Interviewer: The target is a bacterial plasmid stabilization system protein: MAYRIKKRPQVIRDLIELATYIAENNLEASEQFLRAAEETFQQLAKLPMMGKICQFKNPLLTNIRQQAVKGFRRYLIFYRLSESEIEIVRVLHGSRDLEAILENDLTEDENELS

The starting antibody Fv, numbered sequentially along each chain, is: VH: QVQLQESGPGLVKPSETLSLTCTVSGFSVSGNILHWVRQAPGKGLEWLGVIADSDLKYYNTPFTSRLTISVDTSKNQFSLKLSSVTAADTAVYYCAREKPDYFDHWGQGTLVTVSS VL: EIVLTQSPDFQSVTPKEKVTITCRASQSISSKLHWYQQKPDQSPKLLIKIASTLESGIPSRFSGSGSGTDFTLTINSLEAEDAATYYCQQDYVIPITFGQGTKLEIK

Designer: Every structure and effect on binding here is a computed judgement from a model of the interface, not a measurement.

Interviewer: Following heavy-chain S54K, in CDR-H2, how does binding compare with the start?

Designer: The start, our parent until something beats it, has no reliable pose, so Ser54's contacts are unknown. The variant is predicted to bind worse. Its pose is also uncertain, leaving the cause open.

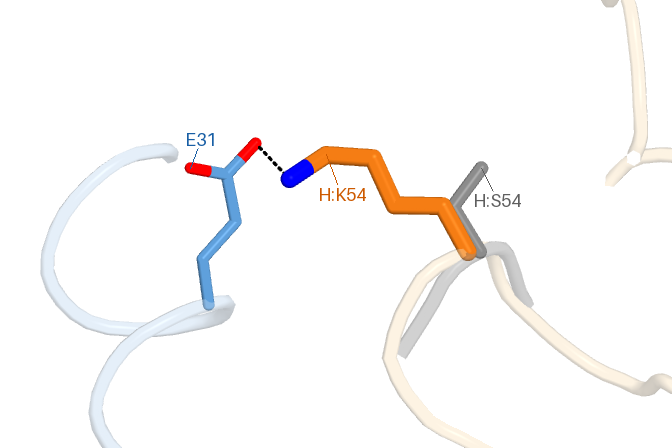
Heavy-chain S54K with target Glu31, showing the old side chain in gray, the new in orange and the target in blue. Each close-up shows one of several predicted models, with close polar atoms joined by dashes; the text counts only contacts that most of the models share.

Interviewer: Which is predicted to bind more tightly, the parent or a variant with heavy-chain I33D, A52W and P100D?

Designer: These span all three heavy-chain CDRs, with no established partners. The prediction favors the parent. Neither docks convincingly, and no single substitution can be blamed.

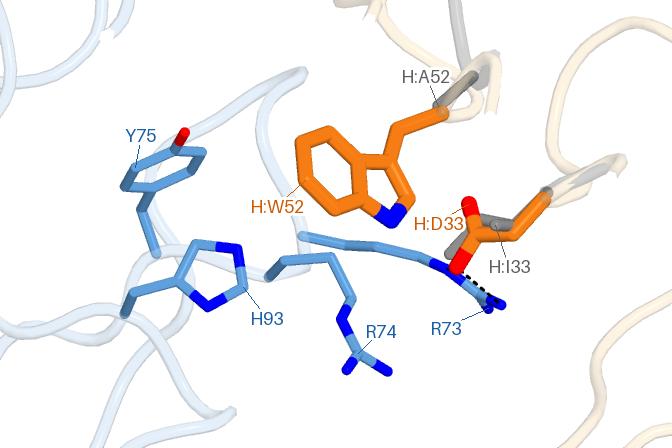
Heavy-chain A52W and I33D with target Arg73, Arg74, Tyr75 and His93, the parent overlaid on the variant's pose.

Interviewer: How does light-chain Y92Q, in CDR-L3, alter the interaction?

Designer: What Tyr92 touches is unresolved. The modelled interaction is diminished. An aromatic ring is lost, but no dependable structure shows why that matters.

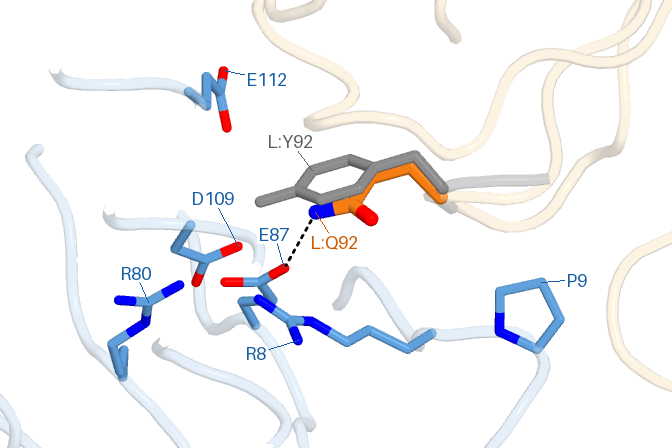
Light-chain Y92Q with target Arg8, Pro9, Arg80, Glu87, Asp109 and Glu112.

Interviewer: Is complex formation favored or disfavored by heavy-chain L56V?

Designer: Leu56, in CDR-H2, cannot be placed against the target. Formation is predicted to be disfavored. Valine is shorter, but its surroundings are too uncertain to explain the result.

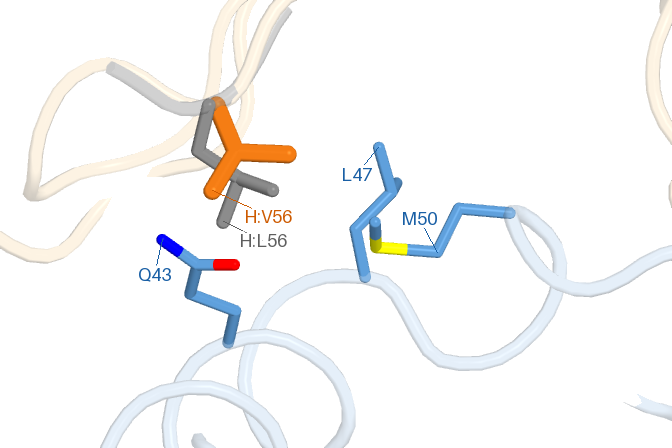
Heavy-chain L56V with target Gln43, Leu47 and Met50, the parent overlaid on the variant's pose.

Interviewer: What happens if we go with heavy-chain I33D and D53N plus light-chain K32M?

Designer: Those sit in CDR-H1, CDR-H2 and CDR-L1, with unknown contacts. Predicted binding gets weaker. All three alter charge, and their effects cannot be separated or traced to a trustworthy pose.

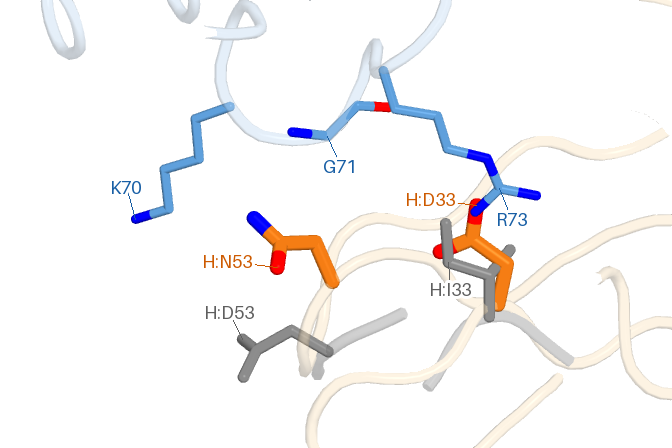
Heavy-chain I33D and D53N with target Lys70, Gly71 and Arg73, the parent overlaid on the variant's pose.

Interviewer: Does heavy-chain D101Q improve or worsen predicted binding?

Designer: Asp101, in CDR-H3, has no assignable partner in the parent. The substitution worsens computed binding. It removes a negative charge, though the unsettled pose offers no explanation.

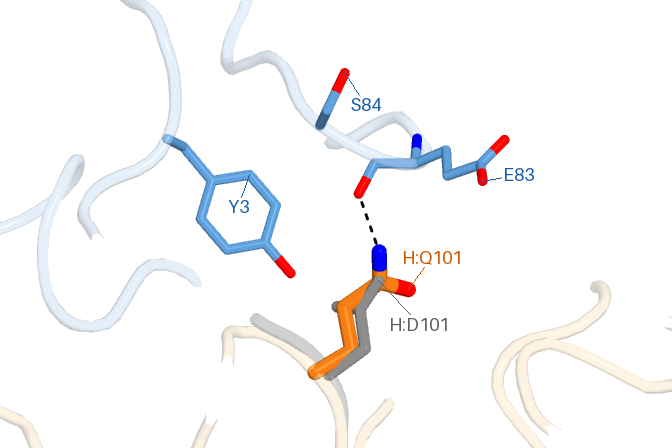
Heavy-chain D101Q with target Tyr3, Glu83 and Ser84, the parent overlaid on the variant's pose.

Interviewer: With heavy-chain I33T and P100E plus light-chain D91R, how does the binder compare?

Designer: The contacts of these loop residues are likewise undetermined. The variant is expected to bind worse, with no credible pose to say why. The start remains the parent.

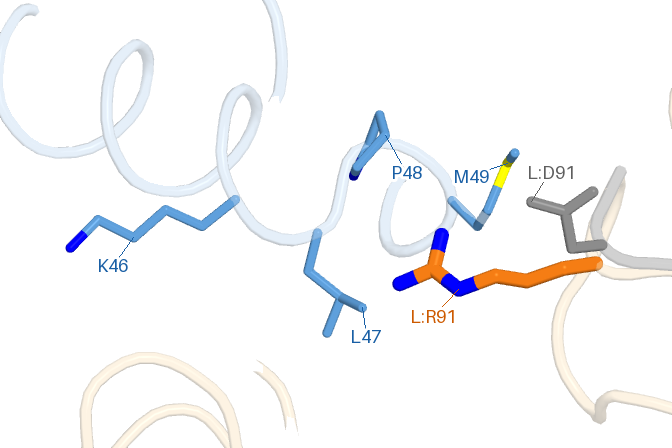
Light-chain D91R with target Lys46, Leu47, Pro48 and Met49, the parent overlaid on the variant's pose.

Interviewer: Compare light-chain V93F with the parent: which is expected to bind more tightly?

Designer: Val93, in CDR-L3, has no contacts I can trust. The variant is predicted to bind far more tightly. It has a defined pose, with Phe93 against target Lys6 and Glu87, both on strands, and Arg8 in a loop. The broad ring probably covers the hydrocarbon stems of these charged side chains better than valine can. This becomes the parent.

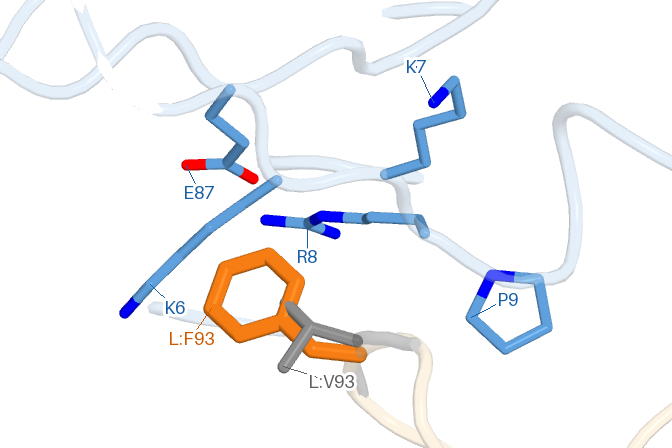
Light-chain V93F with target Lys6, Lys7, Arg8, Pro9 and Glu87.

Interviewer: How do heavy-chain S54K and light-chain S30G and I96L together alter the interaction?

Designer: Heavy-chain Ser54 makes no consistent contact. Light-chain Ser30 grazes target Glu108 and Asp109, and light-chain Ile96 brushes target Pro9. The modelled interaction is enhanced, and all three substitutions carry forward.

Heavy-chain Lys54 forms a salt bridge with target Glu31 on a helix, although it also approaches the target's positive Arg35. Light-chain Gly30 and Leu96 only skim target Asp109 and Pro9, respectively. The bridge may help, but it isn't isolated here, and S54K alone fares worse in the starting design, so any benefit seems to depend on context.

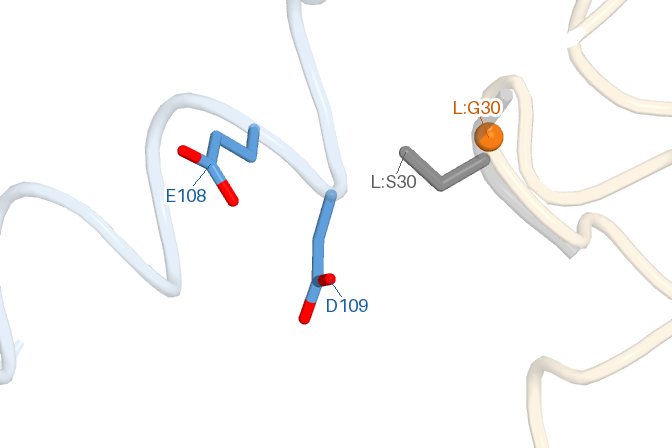
Light-chain S30G with target Glu108 and Asp109.

Interviewer: Is complex formation favored or disfavored by heavy-chain D55V with light-chain I50H and Y92K?

Designer: Heavy-chain Asp55 rests against target Leu34 and forms a salt bridge with Arg35. Light-chain Tyr92 lies against and hydrogen-bonds to target Arg8 and Asp109, while light-chain Ile50 has no regular partner. Formation is predicted to be strongly disfavored.

Heavy-chain Val55 keeps only target Leu34, and light-chain His50 stays unengaged. Light-chain Lys92 pairs with target Asp109 but brings positive charge near Arg8. Elsewhere, heavy-chain Val50 and Leu56 lose target Ile12. Lost contacts and repulsion plausibly outweigh the gains, which include a salt bridge from light-chain Asp91 to target Arg13.

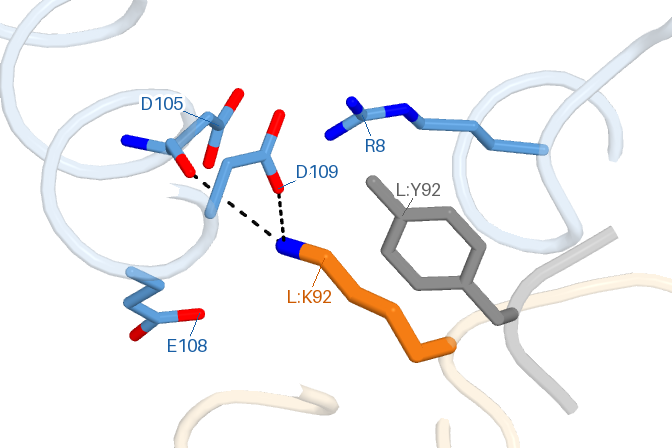
Light-chain Y92K with target Arg8, Asp105, Glu108 and Asp109.

Interviewer: What happens with heavy-chain K54G and L56A plus light-chain F93V?

Designer: Heavy-chain Lys54 pairs with target Glu31, and heavy-chain Leu56 nestles among the target's helical Ile12, Leu15, Ile16 and Leu34. Light-chain Phe93 covers target Lys6, Arg8 and Glu87. Predicted binding gets much weaker, and the pose becomes unreliable. Shrinking all three probably strips away too much contact surface.

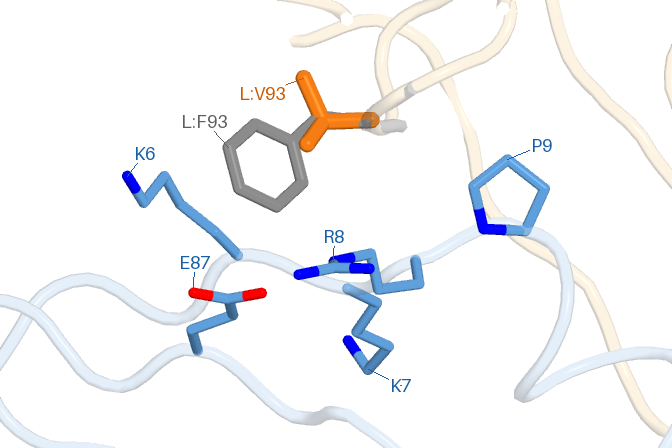
Light-chain F93V, overlaid on the parent's pose, with target Lys6, Arg8 and Glu87.

Interviewer: Does light-chain F93D alone improve or worsen predicted binding?

Designer: It replaces that same ring over target Lys6, Arg8 and Glu87, and greatly worsens computed binding. Asp93 touches target Lys6 and hydrogen-bonds to the backbone of Lys7. However, light-chain Ile94 loses its backbone hydrogen bond to target Lys7, and heavy-chain Val50 loses target Ile12. Despite the positive residues nearby, this site appears to prefer broad packing to a small acid.

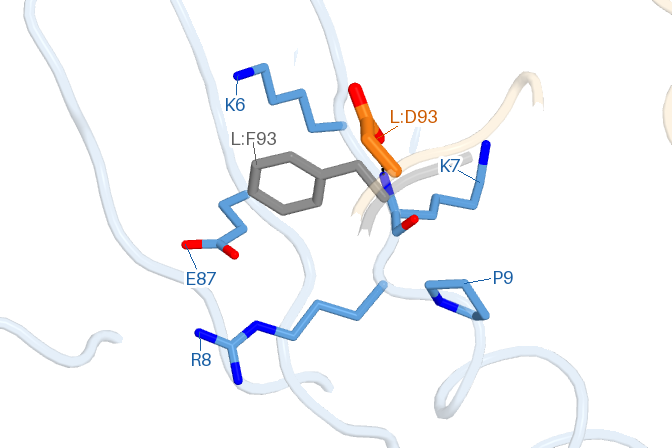
Light-chain F93D with target Lys6, Lys7, Arg8, Pro9 and Glu87.

Interviewer: Following light-chain S52T, F93M and I94E, how does binding compare?

Designer: In the light chain, Ser52 has no lasting contact and Phe93 covers its usual patch. Ile94 bonds backbone to backbone with target Lys7 and leans on target Pro9 and Ile12. The variant is expected to bind far worse, and cannot be placed reliably. Methionine lacks a flat ring and glutamate may suit those nonpolar neighbors poorly, but neither is isolated.

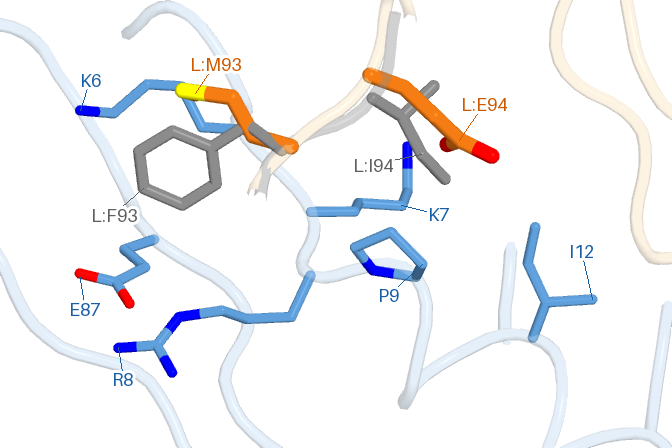
Light-chain I94E and F93M, overlaid on the parent's pose, with target Lys6, Lys7, Arg8, Pro9, Ile12 and Glu87.

Interviewer: Which has the tighter predicted binding, the parent or heavy-chain Y58W with light-chain D91M and F93D?

Designer: Heavy-chain Tyr58 contacts target Lys7 and Ile12 and hydrogen-bonds to Glu38. Light-chain Asp91 grazes target Pro9, and light-chain Phe93 sits as before. The prediction favors the parent by a wide margin, and the variant has no clear docking. F93D is very costly alone, so this says little about the other two.

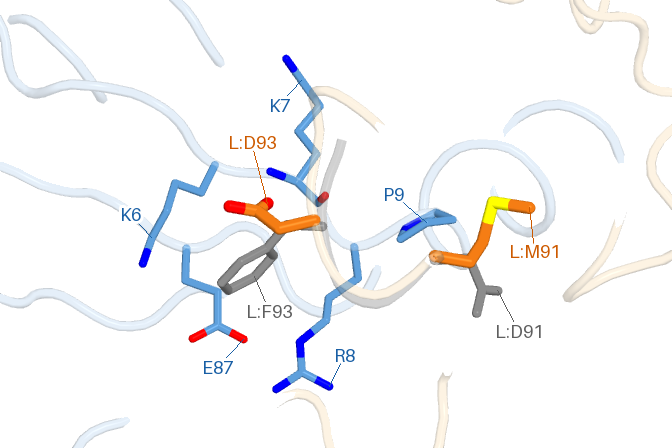
Light-chain F93D and D91M, overlaid on the parent's pose, with target Lys6, Arg8, Pro9 and Glu87.

Interviewer: How does heavy-chain I33W alter the interaction?

Designer: Ile33, in CDR-H1, fits against target Ile12 and Arg13. The modelled interaction is sharply diminished, and no dependable pose remains. Tryptophan may be too bulky beside that helix.

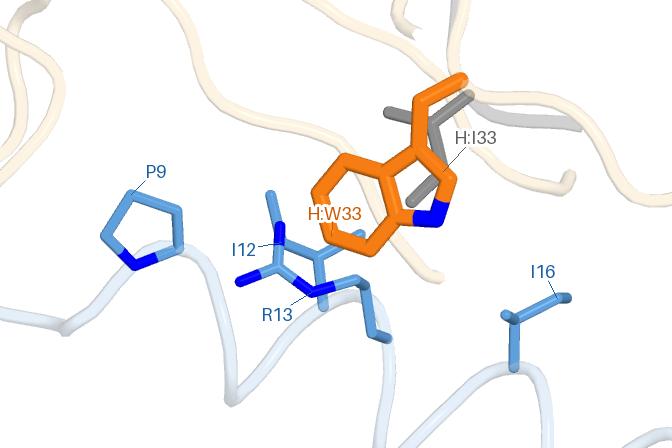
Heavy-chain I33W, overlaid on the parent's pose, with target Pro9, Ile12, Arg13 and Ile16.

Interviewer: Is complex formation favored or disfavored by heavy-chain E98T?

Designer: Glu98, in CDR-H3, forms a salt bridge with target Arg13. Formation is predicted to be favored, so the substitution is kept. Thr98 makes no persistent target contact, so the contacts don't explain the gain. Heavy-chain Asp101 pairs with target Arg13 in this variant, perhaps making a second acid unnecessary.

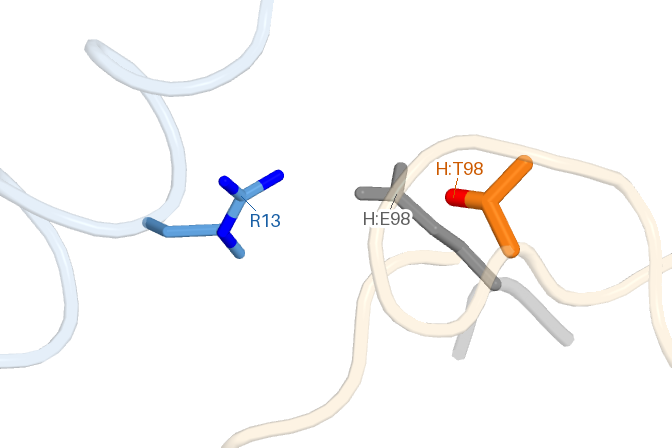
Heavy-chain E98T with target Arg13.

Interviewer: Which design comes out best overall?

Designer: The one combining heavy-chain S54K and E98T with light-chain S30G, V93F and I96L. It has a confidently modelled interface and is predicted to bind far better than the start. Its sequence is: VH: QVQLQESGPGLVKPSETLSLTCTVSGFSVSGNILHWVRQAPGKGLEWLGVIADKDLKYYNTPFTSRLTISVDTSKNQFSLKLSSVTAADTAVYYCARTKPDYFDHWGQGTLVTVSS VL: EIVLTQSPDFQSVTPKEKVTITCRASQSIGSKLHWYQQKPDQSPKLLIKIASTLESGIPSRFSGSGSGTDFTLTINSLEAEDAATYYCQQDYFIPLTFGQGTKLEIK

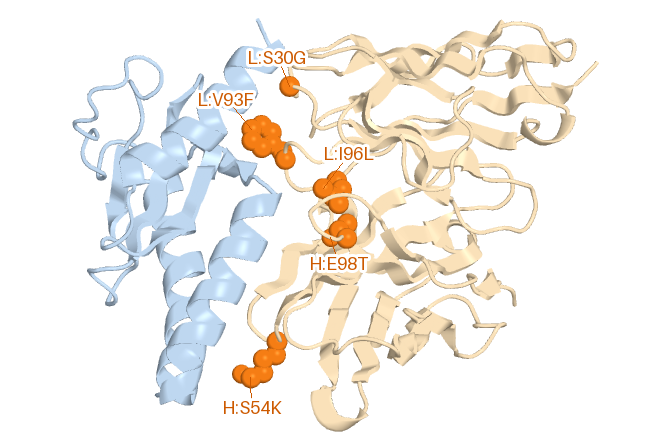
The final complex, with the target pale blue, the binder pale orange and side chains that differ from the start as orange spheres.

Interviewer: What does this target want from a binder?

Designer: Most clearly, the predictions favor phenylalanine at light-chain position 93, spread over target Lys6, Arg8 and Glu87. Beside it, light-chain Tyr92 hydrogen-bonds to target Arg8, and light-chain Ile94 supplies nonpolar packing and a backbone bond to target Lys7.

Along the helices, the favored design sets nonpolar heavy-chain Ile33, Val50, Ala52 and Leu56 against the patch around target Ile12 and Ile16. Polar partners surround it: heavy-chain Lys54, Asp55, Tyr58 and Asp101 meet target Glu31, Arg35, Glu38 and Arg13, respectively. These roles rest mainly on modelled contacts and combined substitutions.

The predictions argue against valine or aspartate at light-chain 93 and tryptophan at heavy-chain 33, and less certainly against lysine at light-chain 92 or glutamate at light-chain 94. They also prefer threonine to glutamate at heavy-chain 98, so not every salt bridge is worth keeping.